# Fitting a minibinder to a bacterial DUF6883 domain

An arginine on one of the target's helices sits where a helix and a strand of the starting binder meet. Around it lie tyrosines, histidines and more basic side chains. The target is a bacterial DUF6883 domain-containing protein, and the binder has 66 residues.

Target sequence: MRLPHAERASVDIRKLRDYALNPAHARGRHKARVFESALGLTQADAQELQTALLTAARLYDAVLGEADEHGQRFVIEFEMERKSKRAIIRSGWIIRKGENFARLASCYIVD

Starting binder: QRFTEEEVAELLKFIEEFFGDTPEELAFYEALKAADPSSVKEEIAPNGNGIYYVVDAEGNEYVLEA

Folding the sequences together gives this model.
């Protein structure tokens, strides 16, 4: 199924720039190493990853996840190709109860 | 590795900053606020995600994959 209200999807750039692609972050450095190894993505590329996630939300079908009193969850997997490398990114999304858009909850490289 | 009170406070701040979007994340956060630091564990997955565990006074385990 398509992610509901996909054009309104939200990706907080700070989750990417300040955590997932941040090699200086005590916890983020492990994810930053994997993103760099898999796709050559670095902290400076945070906006590129944000755009890829937003584009994927509009173009690919989502797998329906758990729903409860707090919201509806979705998973979108997509392939990204950079610098002759390819990897699958798994992104987790939630439409919270009372909101009309999906928030990116997580993203990581599928091994 | 045992968490200190300072490390728990830092982990709480990390969750507040980056991971307060889902009920699972919020449940972990509330359990962590009430937990003995010695019950907290961290593992690093091959994909680079941190996997955090905490146990409450009743023995319930909460897990966060960051």
């Amino acid at each position: 199924m398509r992610l509901p209200h996909a054009e309104r999807a939200s990706v907080d750039i700070r989750k990417l720039r300040d955590y997932a692609l941040n090699p200086a972050h005590a916890r983020g450095r492990h994810k930053a190493r994997v993103f760099e190894s898999a796709l050559g993505l670095t902290q400076a590329d945070a906006q590129e990853l944000q755009t890829a996630l937003l584009t994927a939300a509009r173009l690919y079908d989502a797998v329906l996840g758990e729903a409860d009193e707090h919201g509806q969850r979705f998973v979108i997997e997509f392939e990204m190709e950079r610098k002759s490398k390819r990897a699958i990114i798994r992104s987790g999304w939630i439409i919270r109860k009372g909101e009309n858009f999906a928030r990116l909850a997580s993203c990581y490289i599928v091994d | 590795q045992r968490f200190t009170e300072e490390e728990v406070a830092e982990l709480l701040k990390f969750i507040e900053e980056f991971f307060g979007d889902t009920p699972e994340e919020l449940a972990f956060y509330e359990a962590l606020k009430a937990a003995d630091p010695s019950s907290v564990k961290e593992e690093i997955a091959p994909n680079g995600n941190g996997i955090y565990y905490v146990v409450d006074a009743e023995g319930n385990e909460y897990v966060l994959e960051a």

All structures and binding effects here are computed, and none is measured in a laboratory. Each candidate edits the parent sequence, the best binder so far, and is compared with it. Edits arrive together, so explanations are inferences.

## The loop after the first helix

Problem: What does D21->V + G48->S + A66->W do to the starting binder?

Solution: The result is a large predicted loss. In the parent, loop residue D21 forms salt bridges with target K15 and R103, which valine cannot do. The other edits add bulk to strand positions beside target K31, where G48 brushes past and A66 makes a backbone hydrogen bond. No reliable pose emerges, so the cause stays open.

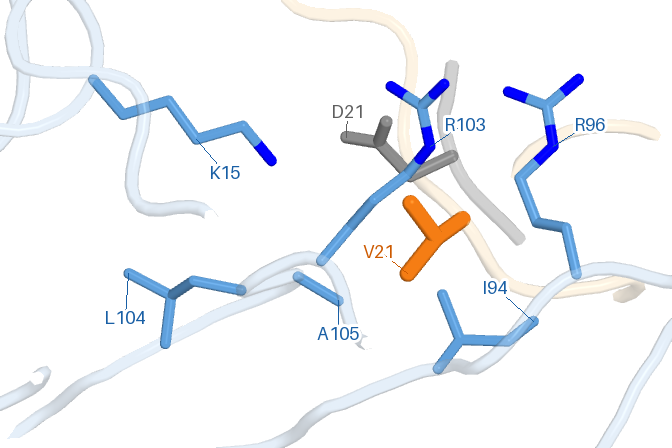
D21->V overlaid on the parent's pose near target K15, R96 and R103, with the old side chain gray, the new one orange and target residues blue. These views use one predicted model apiece and draw its polar contacts as dashes; the text follows the consensus of the predictions, so the two can differ.

Problem: How does F19->A + D21->Y + P23->Y fare?

Solution: The calculation disfavors it. Alanine removes the binder ring that rests on target Y19, and tyrosine at 21 removes the negative charge. P23, at the start of the binder's second helix, lies against target H70 and R73, where a tyrosine may not fit. The candidate's placement is too uncertain to check.

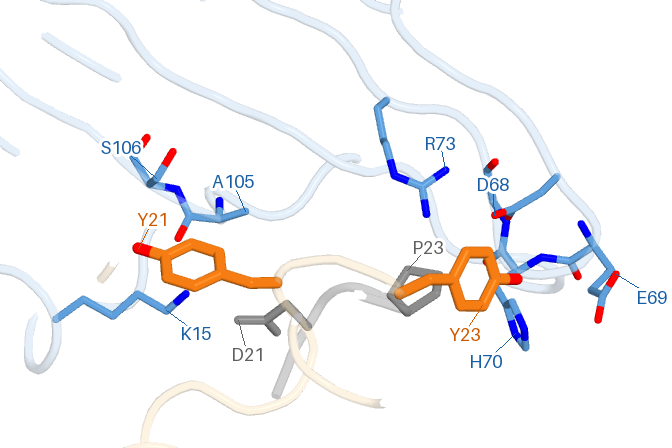
D21->Y and P23->Y overlaid on the parent's pose, with target K15, D68, H70 and R73.

## The patch around target K15

Problem: What follows from F18->Y + E30->Q + A66->I?

Solution: These edits are expected to reduce affinity. Binder F18, at the end of the first helix, nestles against target R14, K15, D18 and Y19, with a backbone hydrogen bond to K15. Tyrosine only grazes this patch, perhaps because its hydroxyl is awkward to accommodate.

Binder I66 keeps the backbone bond to target Y19 but loses the one to K31, while position 30 stays off the interface. Binder P23 gains contact with target D68, but D21 loses target R103 and Y52 loses its hydrogen bond to target R27.

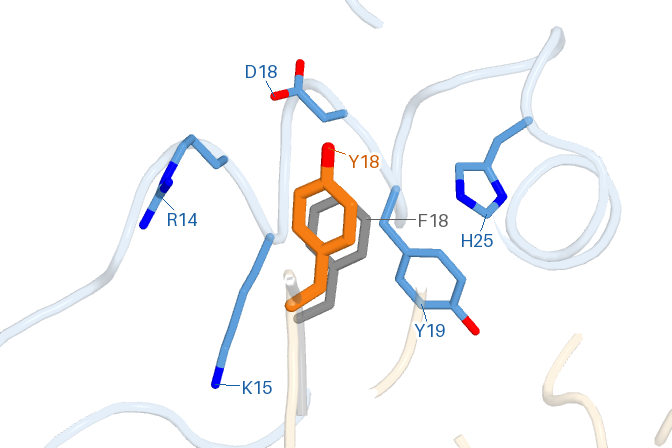
F18->Y beside target R14, K15, D18 and Y19.

Problem: Where does F18->Y + P23->A + I44->P leave the design?

Solution: It is strongly disfavored by the calculation. Besides the added hydroxyl at 18, alanine trims the side chain facing target H70 and R73. Proline replaces a strand residue that leans on target H30 and, lacking a backbone NH, could disturb the binder's sheet. There is no dependable pose to separate these effects.

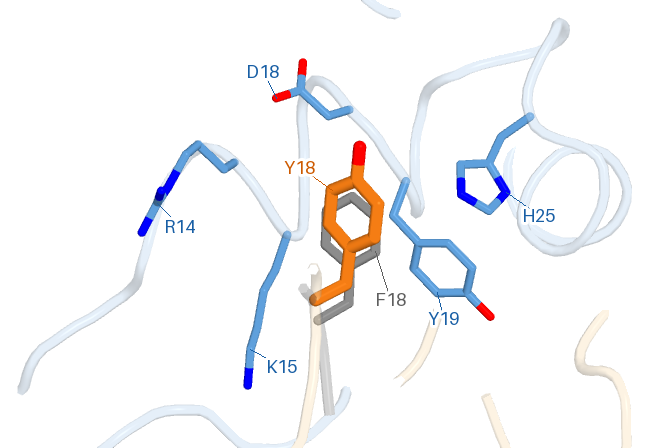
F18->Y with target R14, K15, Y19 and H25.

Problem: What is the effect of D21->W + T22->F + N49->I?

Solution: Affinity is expected to fall sharply. Large rings replace the binder's charged D21 and its small T22, which touches target I94. On the second strand, N49 lies against target Y108 and hydrogen bonds to K31, something an isoleucine side chain cannot do. The complex becomes uncertain, plausibly because polar partners are lost.

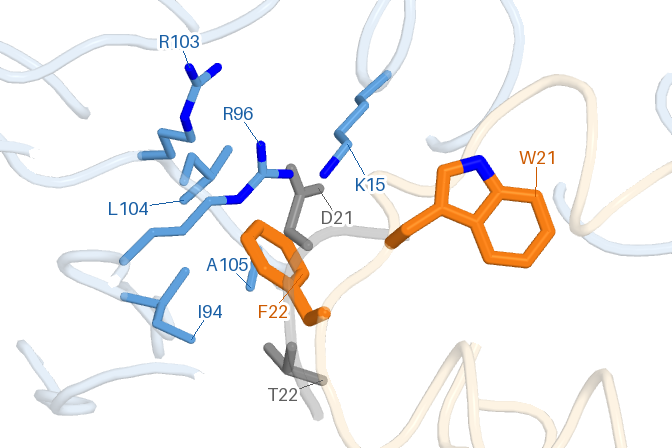
D21->W and T22->F near target K15, I94, R96 and R103.

## Around target Y19

Problem: How does the binder respond to F19->M + A34->T + V63->I?

Solution: This is a predicted gain, and the candidate becomes the parent sequence. Binder M19 gives up the contact with target Y19, and neither 34 in the second helix nor 63 in the last strand holds the target before or after.

Elsewhere, binder F3 reaches target R27, P23 meets target D68, and D21 trades target R103 for R96. Binder T22 leaves target I94, and Y52 loses its hydrogen bond to target R27. The edited residues' contacts do not explain the gain, though a shift in the binder's own packing might.

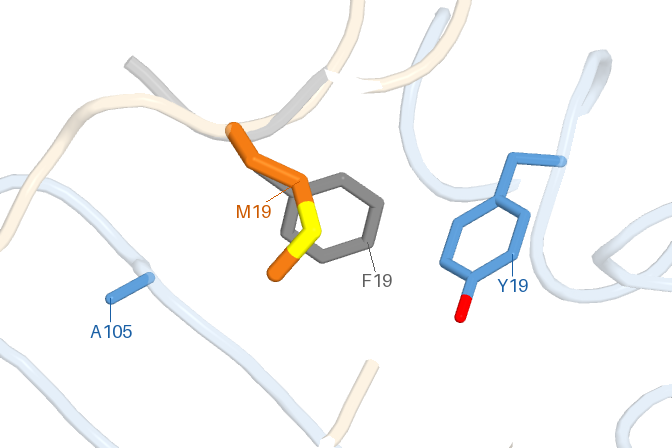
F19->M with target Y19 and A105.

Problem: What does E10->A + F18->L + N49->Q bring?

Solution: The calculation strongly disfavors this set. Binder E10, in the first helix, only skims target A26 and R27 in this parent, though its charge suits the arginine. Leucine replaces the flat ring lying on target K15 and Y19, and glutamine may overshoot the bond that N49 makes to target K31. No trustworthy pose is available to confirm either idea.

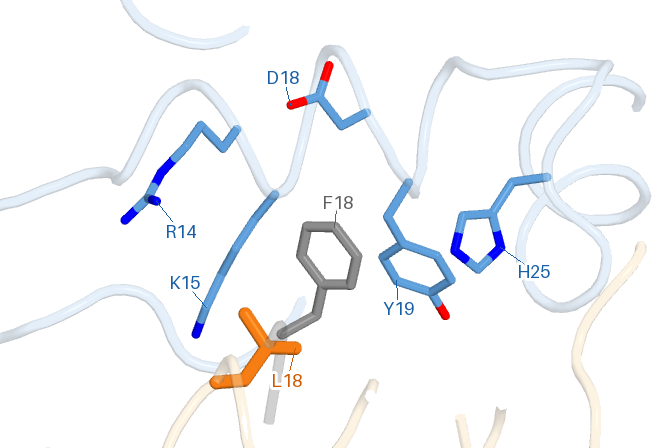
F18->L overlaid on the parent's pose beside target K15, D18 and Y19.

Problem: How does F18->Y + E42->Y + I44->R compare?

Solution: A steep loss is predicted. Along with the change at 18, the binder's first strand loses the E42 salt bridge to target R27 and puts arginine where I44 meets target H30. Removing an acid and adding a base probably suits this positive surface poorly, but the new contacts cannot be read reliably.

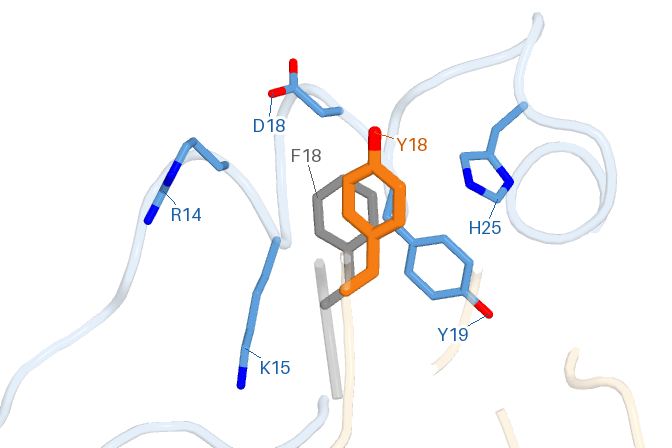
F18->Y among target K15, D18, Y19 and H25.

## Beside target R27 and H30

Problem: What happens with L11->F + I44->L + Y52->W?

Solution: The edits are expected to reduce affinity greatly. Binder L11 in the first helix and Y52 in the second strand both rest on target R27, so enlarging both may crowd it. Leucine at 44 stays hydrophobic but offers target H30 a different shape and is less suited to a strand. The candidate finds no clear placement.

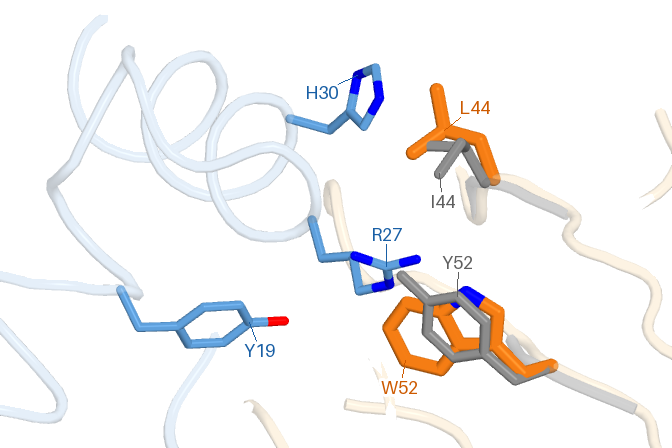
Y52->W and I44->L near target Y19, R27 and H30.

Problem: What comes of F18->Y + I44->E + P46->E?

Solution: Here the predicted loss is large. Tyrosine again alters the ring on target K15 and Y19. Glutamates replace binder I44, against target H30, and loop residue P46, which skims target V34. Extra negative charge might seem apt for a basic site, but position 44 may need nonpolar surface instead. The pose is too doubtful to tell.

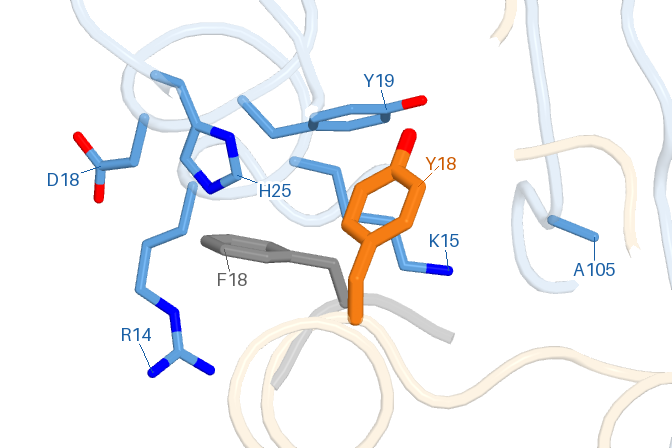
F18->Y overlaid on the parent's pose, with target R14, K15, D18 and Y19.

## Near target H70 and H25

Problem: What does M19->F + P23->A + P46->K change?

Solution: The calculation favors it, and all three edits are carried forward. The restored binder F19 lies on target Y19 again. A23 lets go of target H70 but stays against D68 and adds a backbone hydrogen bond to it, plausibly because alanine has the NH that proline lacks. Binder K46 only skims target V34, as proline did, and D21 picks up target I94.

No single edit can take the credit. Still, A23 also appeared in a losing candidate, which suggests the accompanying edits mattered there.

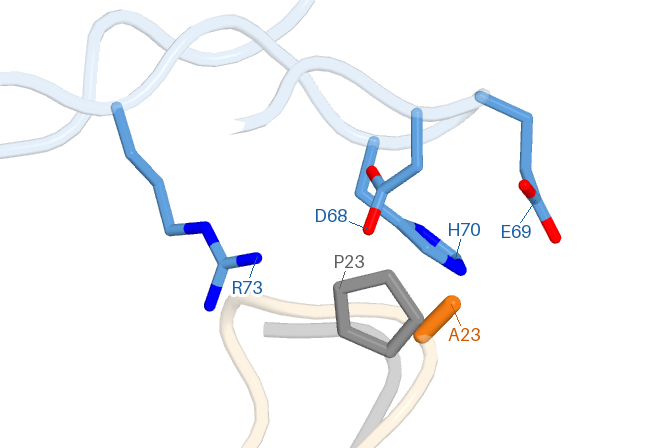
P23->A beside target D68, E69, H70 and R73.

Problem: What results from F14->I + G50->I + V54->A?

Solution: This combination is expected to enhance affinity and becomes the parent sequence. In the binder's first helix, I14 keeps phenylalanine's contacts with target H25 and R27 but no longer reaches Y19. On the second strand, G50 had no lasting contact, whereas I50 lies against target R27 and H30. Isoleucine suits a strand and can cover the arginine's nonpolar stem, a plausible source of the gain. Position 54 stays clear of the target.

Binder F3, E10 and L11 stop packing against target R27. Meanwhile, binder F18 gains target D18, A23 meets target H70, and D21 forms a salt bridge with target K15.

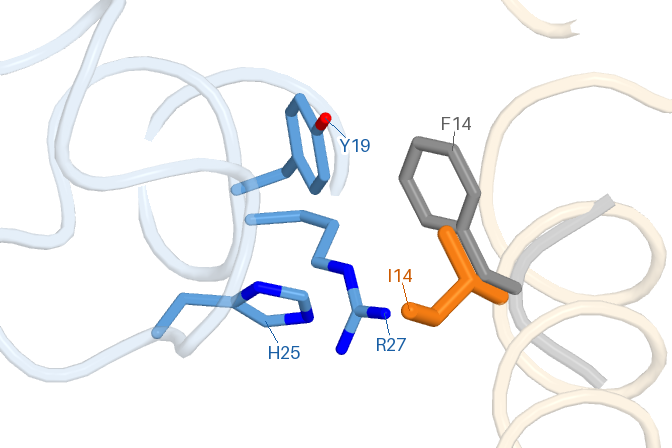
F14->I with target Y19, H25 and R27.

## The turn near target Y108 and the loop near K15

Problem: How does E42->D + I44->L + N47->W perform?

Solution: Predicted affinity drops steeply. Aspartate keeps the charge of binder E42 but may be too short to reach target R27. Leucine again reshapes the contact with target H30, and tryptophan may overfill the turn where binder N47 rests on target Y108. With no credible pose, these remain possibilities.

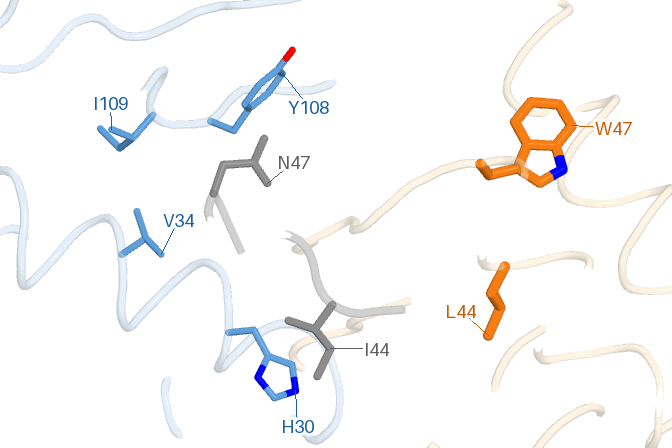
N47->W and I44->L overlaid on the parent's pose near target H30, V34 and Y108.

Problem: What should we expect of D21->E + K46->P + A54->V?

Solution: Predicted affinity is essentially unchanged, so the parent stays. Binder E21 keeps the salt bridge to target K15, packs against K15 and A105, and adds a backbone hydrogen bond to H70. Binder Y52 regains its bond to target R27, but F18 loses its packing on target K15 and E24 sits near the like charge of target D68.

Position 46 still skims target V34, and 54 remains out of contact. Either acid seems acceptable at 21, and the two reversions appear to matter little, unless their effects cancel.

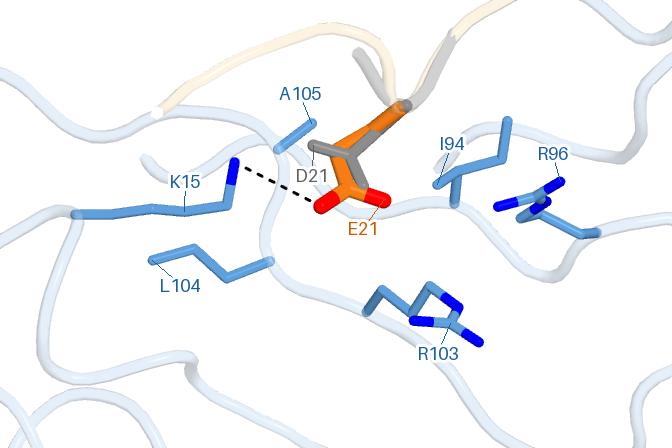
D21->E near target K15, I94, R96 and A105.

Problem: What does the calculation make of F19->W + A23->Y + G48->T?

Solution: It is heavily disfavored. Every edit adds bulk: binder F19 faces target Y19, A23 faces target H70, and G48 forms a backbone-to-backbone hydrogen bond with target K31. That close approach may leave no room for a branched threonine, although the candidate's pose is unresolved.

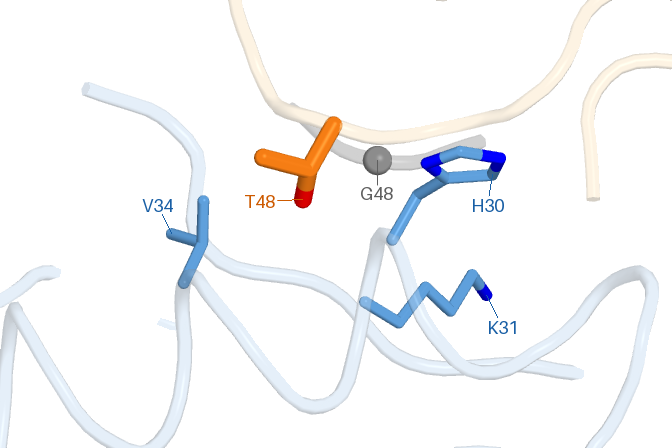
G48->T beside target H30, K31 and V34.

## The end of the first helix

Problem: What is the outcome of F18->Q + F19->R + E25->Y?

Solution: A large loss is predicted. Binder Q18 merely brushes target K15 and Y19, where phenylalanine covered R14, K15, D18 and Y19. Binder R19 makes no lasting contact, and Y25 in the second helix loses glutamate's faint touch on target A105.

Binder I14, D21 and A23 also lose target H25, K15 and H70, respectively. Replacing both rings with polar side chains, one of them positive, seems to loosen this whole stretch.

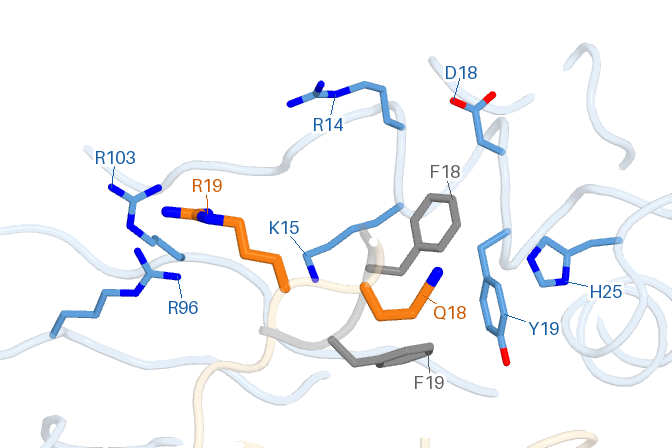
F18->Q and F19->R near target R14, K15, Y19 and R96.

Problem: How does F18->V + L26->A + N49->G turn out?

Solution: These edits are expected to reduce affinity substantially. Valine offers less surface to the patch around target K15 and is less comfortable in a helix. Binder L26 only skims target H70, but shrinking it could loosen the second helix. Glycine removes the side chain that meets target K31 and Y108. No firm pose remains to apportion the loss.

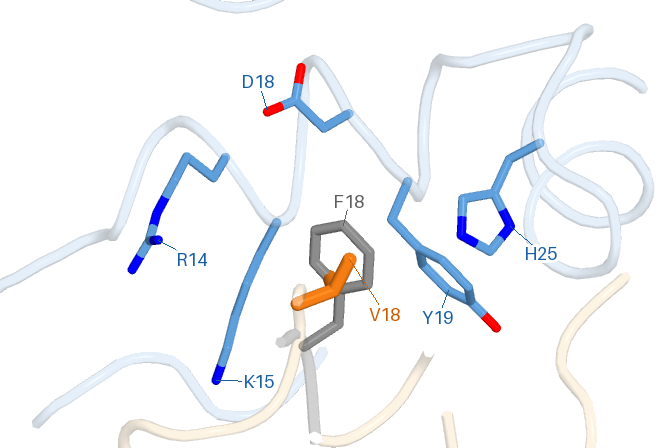
F18->V with target R14, K15, D18 and Y19.

## The whole interface

The best design comes from the F14->I + G50->I + V54->A candidate and also carries P23->A, A34->T, P46->K and V63->I. The calculation favors it strongly over the start and places its interface confidently.

Final binder: QRFTEEEVAELLKIIEEFFGDTAEELAFYEALKTADPSSVKEEIAKNGNIIYYAVDAEGNEYILEA

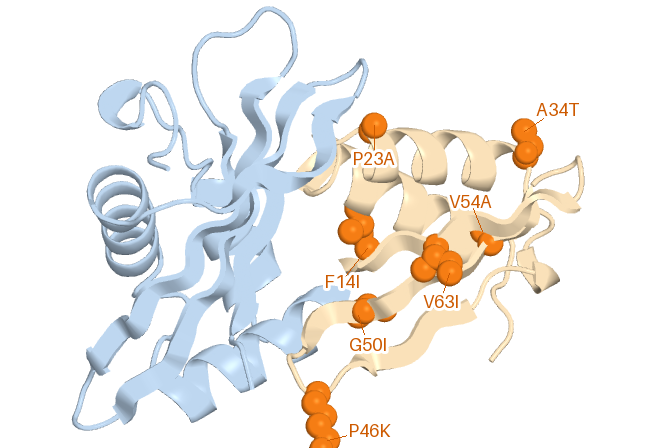
The final complex, with the target pale blue, the binder pale orange and side chains that differ from the start as orange spheres.

The predictions favor nonpolar side chains on the target's rings and the stems of its basic residues. Binder F18 covers the patch around target K15 and Y19, I14 meets target H25 and R27, I44 meets H30, and I50 spans R27 and H30. Every candidate that replaces F18 or I44 scores as a predicted loss, though always alongside other edits. Binder position 19 appears to accept phenylalanine or methionine.

They also favor acids at the charged ends: binder E10 and E42 for target R27, E24 for target R73, and aspartate or glutamate at 21 for target K15. Compact residues suit the close approaches, with binder T22 on target R73, A23 on H70, N47 on Y108, G48 bonding to the K31 backbone, and N49 meeting K31 and Y108.

On the same computed evidence, avoid uncharged residues at binder position 21, added bulk at 23 or 48, replacing N49, and enlarging L11 and Y52 together.